# Editing a nanobody against a Methylocapsa DUF3572 domain-containing protein

Target, the DUF3572 domain-containing protein: MENGSSPISRSKSSPLTKEAAESIAIDVLTFIGAERVRLERFMTLSGLTPEGLRAAAEESGFLAAVLDHLAADEPMLLAFAANGGHDPSIVARARERLAPTTDDR

Starting nanobody (VHH): QVQLQESGGGLVQAGGSLRLSCAASGSIYKIIHMGWYRQAPGKQRELVAAITTFDLKHYANSVKGRFTISRDNAANTVYLQMNSLKPEDTAVYYCNVKVQDRGGIINNYWGQGTQVTVSS

The site discussed here is mostly helical, taking in target residues from Thr17 to Leu63, along with Asn83. All structures and binding effects were computed, and none was measured. Numbering is sequential along each chain, with no antibody scheme.

Each mutant was built on and compared with the best design so far, called the reference. The first reference, the starting nanobody, could not be placed reliably on the target.

## Across the three CDR loops

With L56K in CDR2 and G104I and I105M in CDR3, predicted affinity decreased. The edits added a charge, removed a flexible glycine and exchanged one hydrophobic side chain for another. Neither design had a dependable pose, so no contact could explain the loss.

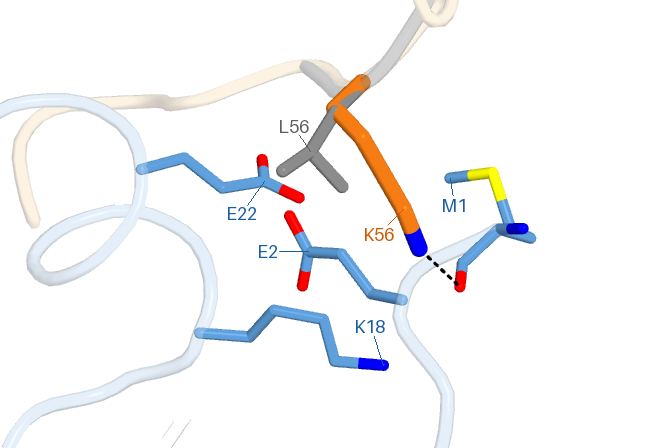
L56K near target Met1, Glu2, Lys18 and Glu22, with the old binder laid onto the new pose, the old side chain gray, the new one orange and target residues blue. Dashes in these pictures mark polar contacts in a single prediction; the text counts only contacts that most of the models share.

K98H alone gave a worse predicted binder. A long, positive CDR3 side chain became a shorter, mostly neutral ring. Reach or charge may have mattered, but the binding mode remained unresolved.

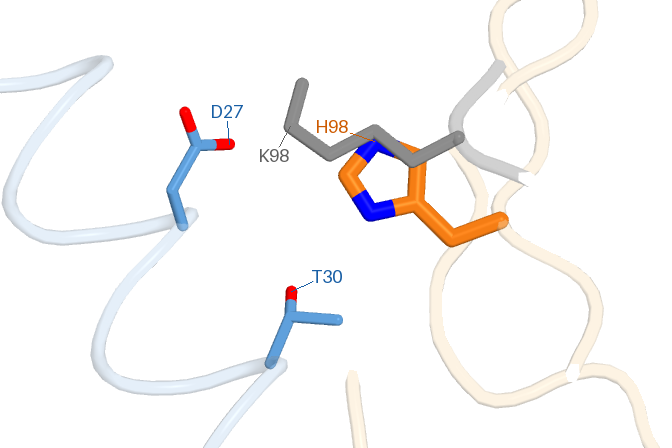
K98H with target Asp27 and Thr30.

When the binder took on I32L in CDR1 and K98W in CDR3, the computed result was a loss of binding. The first edit moved a side-chain branch, and the second traded charge for aromatic bulk. No reliable pose emerged to show what either did.

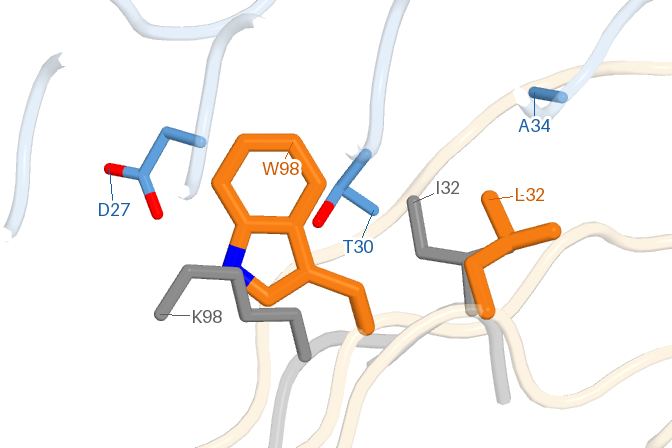
K98W and I32L with target Asp27, Thr30 and Ala34.

The predicted effect of H33K was a reduction in binding. This CDR1 position apparently did not favor a longer, charged side chain, although the placement was too uncertain to show why.

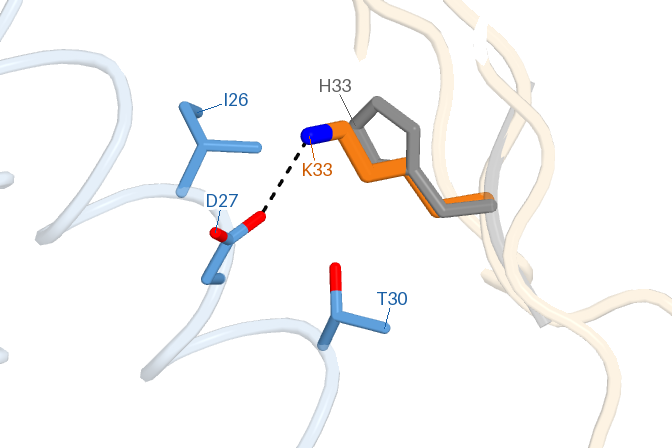
H33K with target Ile26, Asp27 and Thr30.

Placed in the reference, K98W, I105G and I106L shifted modelled binding unfavorably. CDR3 exchanged a charge for a large ring and lost two beta-branched residues, which may have loosened the loop. There were no trustworthy contacts to check that against.

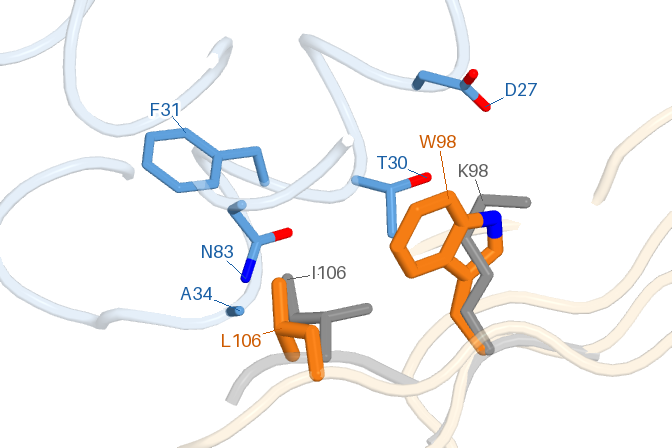
I106L and K98W with target Asp27, Thr30, Phe31 and Asn83, the old binder overlaid on the new pose.

## CDR2 positions 52 to 58, with CDR3

Following L56Y in CDR2 and I106D in CDR3, predicted affinity fell. Two aliphatic side chains gave way to a phenol and an acid. Charge is costly to bury, but without a settled pose that was only a possible cause.

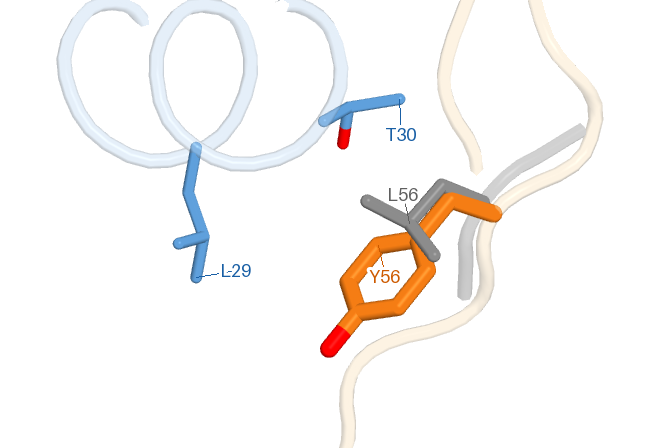
L56Y with target Leu29 and Thr30, the old binder overlaid on the new pose.

L56G, K98H and G104Y made a poorer binder in the prediction. This mutant stripped a side chain from CDR2, added bulk to CDR3 and again removed Lys98. Its position on the target stayed uncertain, and the edits could not be judged separately.

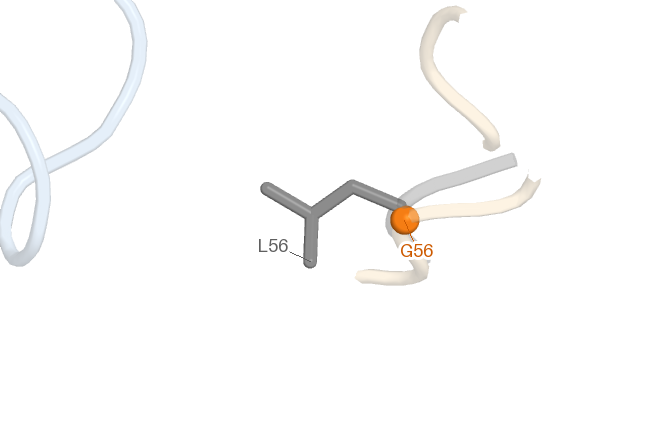
L56G, the old binder overlaid on the new pose, with no target residue close enough to draw.

Taking on F54H, G104I and I106L cost the binder predicted affinity. The CDR2 ring became more polar, while CDR3 gained a branched side chain in place of glycine. The model offered no firm contacts to account for the result.

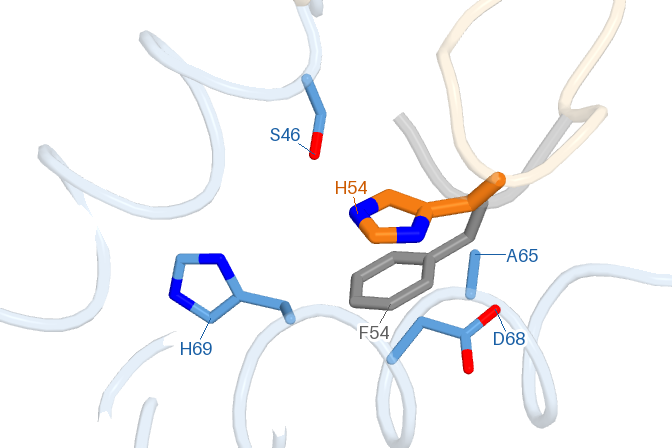
F54H with target Ser46, Ala65, Asp68 and His69, the old binder overlaid on the new pose.

The computed effect of H58N was weaker binding. A small amide evidently served this CDR2 position less well than a ring, though neither version docked convincingly.

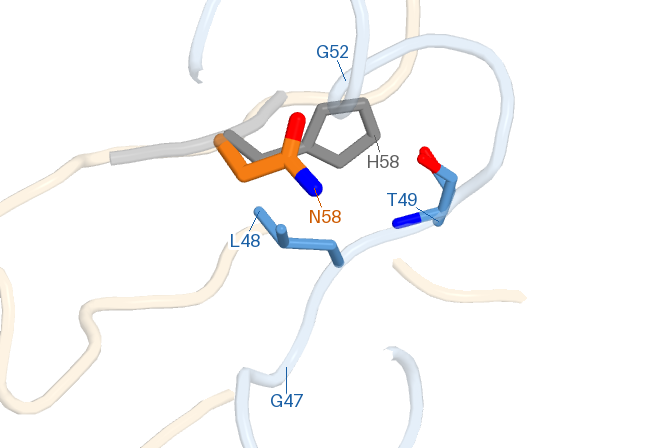
H58N with target Gly47, Leu48, Thr49 and Gly52, the old binder overlaid on the new pose.

T52L, L56I and H58Y, all in CDR2, shifted predicted binding very favorably, and this mutant became the reference. Where there had been no reliable pose, there was now a defined interface. Binder Leu52 lay against target Leu29 and Thr30, and binder Ile56 met target Leu53. Binder Tyr58 rested on target Glu22, Ile26 and Leu63 and hydrogen-bonded to the glutamate.

The likely explanation was that CDR2 now matched a hydrophobic patch on the helices, with tyrosine suiting its polar edge. Because the edits arrived together, the credit belonged to the set.

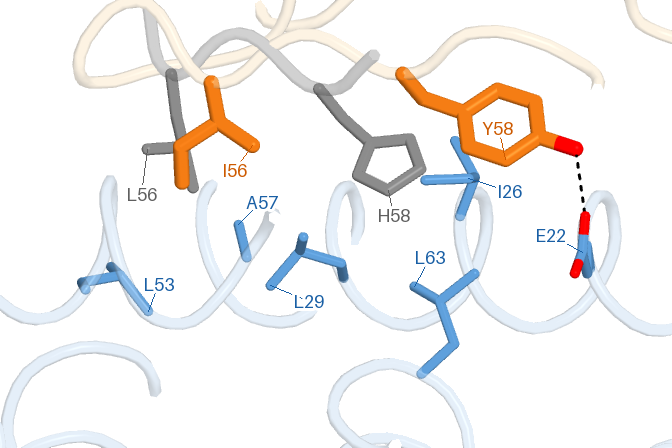
H58Y and L56I with target Glu22, Ile26, Leu53 and Leu63.

With F54L and N108S, predicted affinity increased, and both edits were kept. Like the phenylalanine before it, binder Leu54 touched target Leu39 and made a backbone hydrogen bond to target Arg54. CDR3 position 108 had no lasting target contact in either form. Leucine may have fitted more comfortably, but the unchanged contacts did not explain the gain.

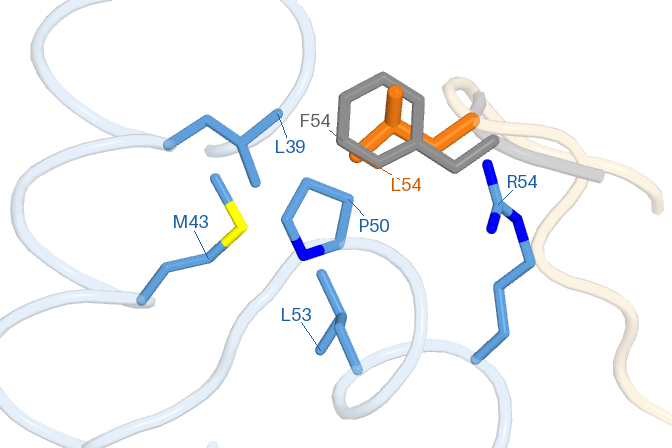
F54L with target Leu39, Met43, Pro50 and Arg54.

## CDR1 against target Thr30 and Ala34

K30R and I32V produced a better predicted binder, which became the reference. Binder Arg30 kept the lysine's hydrogen bond to the backbone of target Ala34, and binder Val32 sat on target Thr30 and Ala34 as isoleucine had. Both edits were conservative, and the contacts revealed no reason for the improvement.

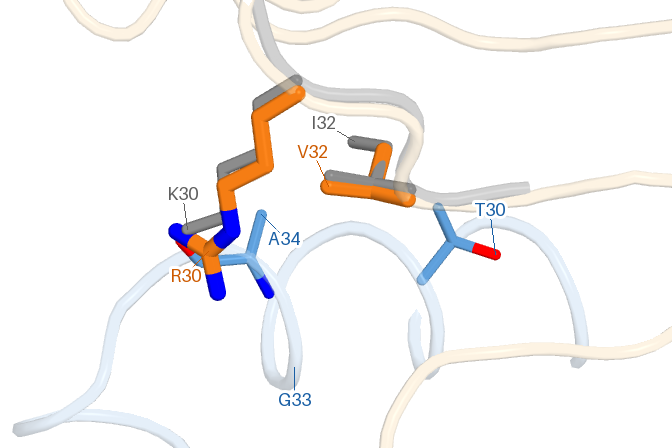
I32V and K30R with target Thr30, Gly33 and Ala34.

When the binder took on H33A, modelled binding improved, and the edit was carried forward. Alanine stayed against target Thr30 but gave up histidine's hydrogen bond to it. Elsewhere, binder Gln44, Ala50 and Leu54 gained contact with target Glu19, Ile26 and Met43, respectively. Binder Leu47 left target Ser23, and hydrogen bonds disappeared from binder Tyr58 to target Glu22 and from binder Gln100 to the target's Ala34 backbone.

A small residue probably let the surfaces settle together in a way that outweighed those losses. That reading also fitted the earlier setback with the long lysine here.

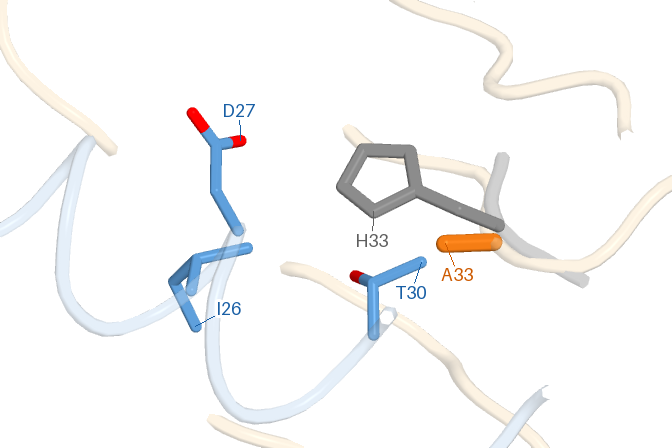
H33A with target Ile26, Asp27 and Thr30.

## The CDR2 patch and the CDR3 edge

After L54Q and G104L, computed affinity decreased. Binder Gln54 retained contact with target Leu39 and the backbone bond to target Arg54, but lost leucine's contacts with target Met43 and Pro50. Binder position 104 kept its backbone bond to target Asn83. A polar amide plausibly suited the nonpolar patch less well, although losing the CDR3 glycine could also have contributed.

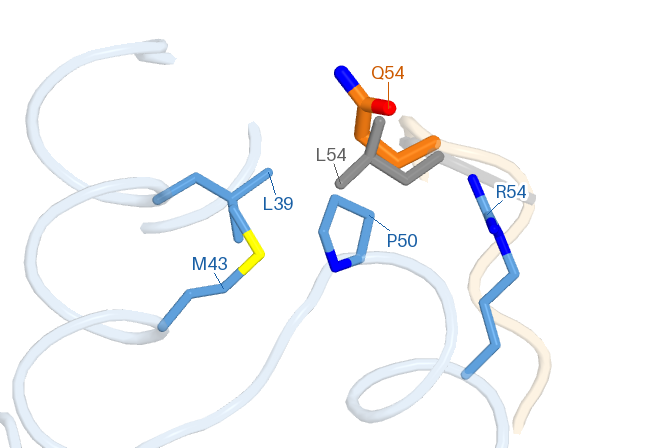
L54Q with target Leu39, Met43, Pro50 and Arg54.

R30K, T53V and G103A brought essentially no change in predicted binding, so the reference stood. Binder Val53 pressed against target Gly33 and Leu39, which threonine had only grazed. Binder Lys30 still bonded to the target's Ala34 backbone, and position 103 remained without a steady partner.

Nearby contacts were reshuffled. Binder Leu52 traded target Thr30 for Ile26, and binder Tyr58 traded target Ile26 for Phe62. Binder Ile56 gained target Arg54, while binder Ala50 lost target Ile26. The gains and losses may simply have cancelled.

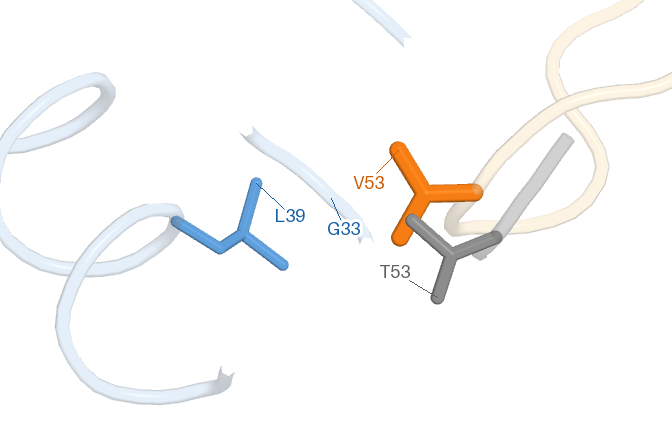
T53V with target Gly33 and Leu39.

Giving the binder V99I, G103S and N107H left expected binding about the same, and the edits were not kept. None of these CDR3 positions engaged the target steadily before or after, which probably explained their tolerance.

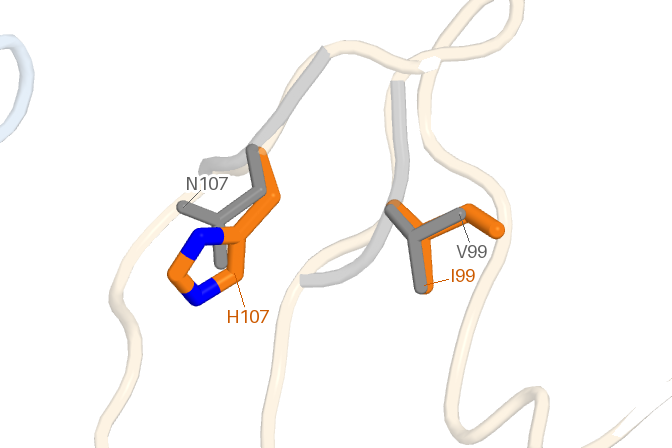
V99I and N107H, with no target residue close enough to draw.

The predicted effect of T53D and I106M was a large reduction in binding. Binder Asp53 still brushed target Gly33 but no longer reached Leu39, and neighboring binder Leu54 lost target Met43 and Pro50. Binder Met106 preserved isoleucine's contacts with target Thr30 and Phe31 and its backbone bond to target Asn83, although binder Ile105 came away from that asparagine.

Since threonine and valine had both been tolerated at position 53, a charge beside the hydrophobic patch was the likelier culprit. The methionine was never tested alone, however.

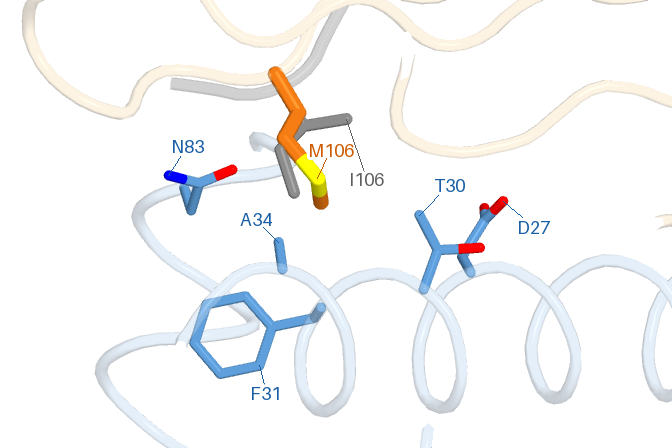
I106M with target Asp27, Thr30, Phe31, Ala34 and Asn83.

Introduced into the reference, A50G and Y58F shifted computed binding unfavorably. Binder Phe58 kept target Ile26 and Leu63 and added Leu29, Ala57 and Phe62, while binder Leu52 and Ile56 gained target Ile26 and Leu29, respectively. However, binder Gly50 lost alanine's contact with target Ile26, and binder Ala33 lost target Thr30. Target Glu19 also parted from the binder's framework, ending both a contact with Gln44 and a like-charge approach to Glu46.

The wider hydrophobic contact was therefore not enough. The alanine methyl, the tyrosine hydroxyl or both may have helped to seat the binder.

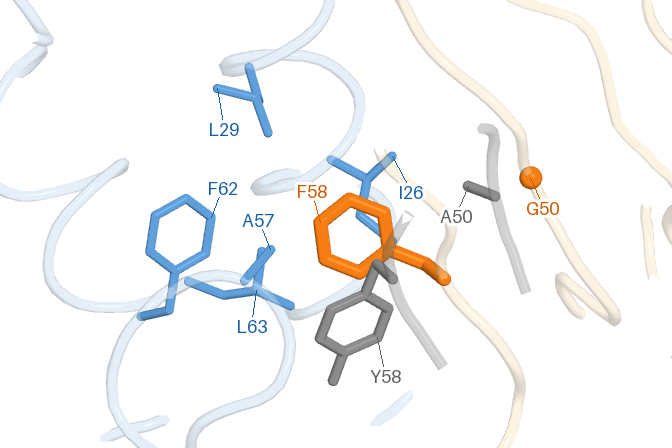
Y58F and A50G with target Ile26, Leu29, Ala57, Phe62 and Leu63.

## The interface as a whole

The best design was the reference established by H33A, carrying K30R, I32V, H33A, T52L, F54L, L56I, H58Y and N108S. It had a confidently modelled interface and was predicted to bind far better than the start.

Final sequence: QVQLQESGGGLVQAGGSLRLSCAASGSIYRIVAMGWYRQAPGKQRELVAAILTLDIKYYANSVKGRFTISRDNAANTVYLQMNSLKPEDTAVYYCNVKVQDRGGIINSYWGQGTQVTVSS

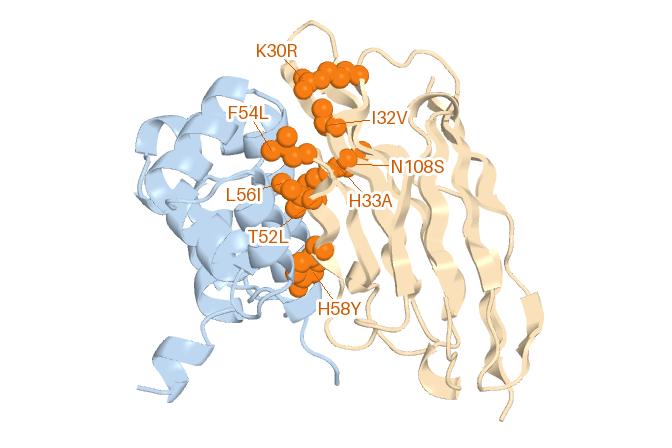
The final complex, with the target pale blue, the binder pale orange and side chains that differ from the start shown as orange spheres.

Above all, the predictions favored a hydrophobic CDR2. Binder Ala50, Leu52, Ile56 and Tyr58 covered target Ile26, Leu29, Leu53 and Leu63, while binder Leu54 reached target Leu39, Met43 and Pro50. In CDR1 they favored compact Val32 and Ala33 against target Thr30, with a long hydrogen-bond donor at binder position 30.

In CDR3, binder Ile106 lay on target Thr30 and Phe31, and the loop backbone bonded to target Asn83. Binder Lys98 formed a salt bridge with target Asp27 in the final model. Every mutant that replaced Lys98 or Gly104 was predicted to bind worse, although the glycine was never changed alone.

The predictions thus favored keeping those two residues and avoiding a large side chain at binder position 33. Less certainly, because the edits came in pairs, they argued against an acid at 53, a polar residue at 54, and trimming Ala50 and Tyr58 to glycine and phenylalanine.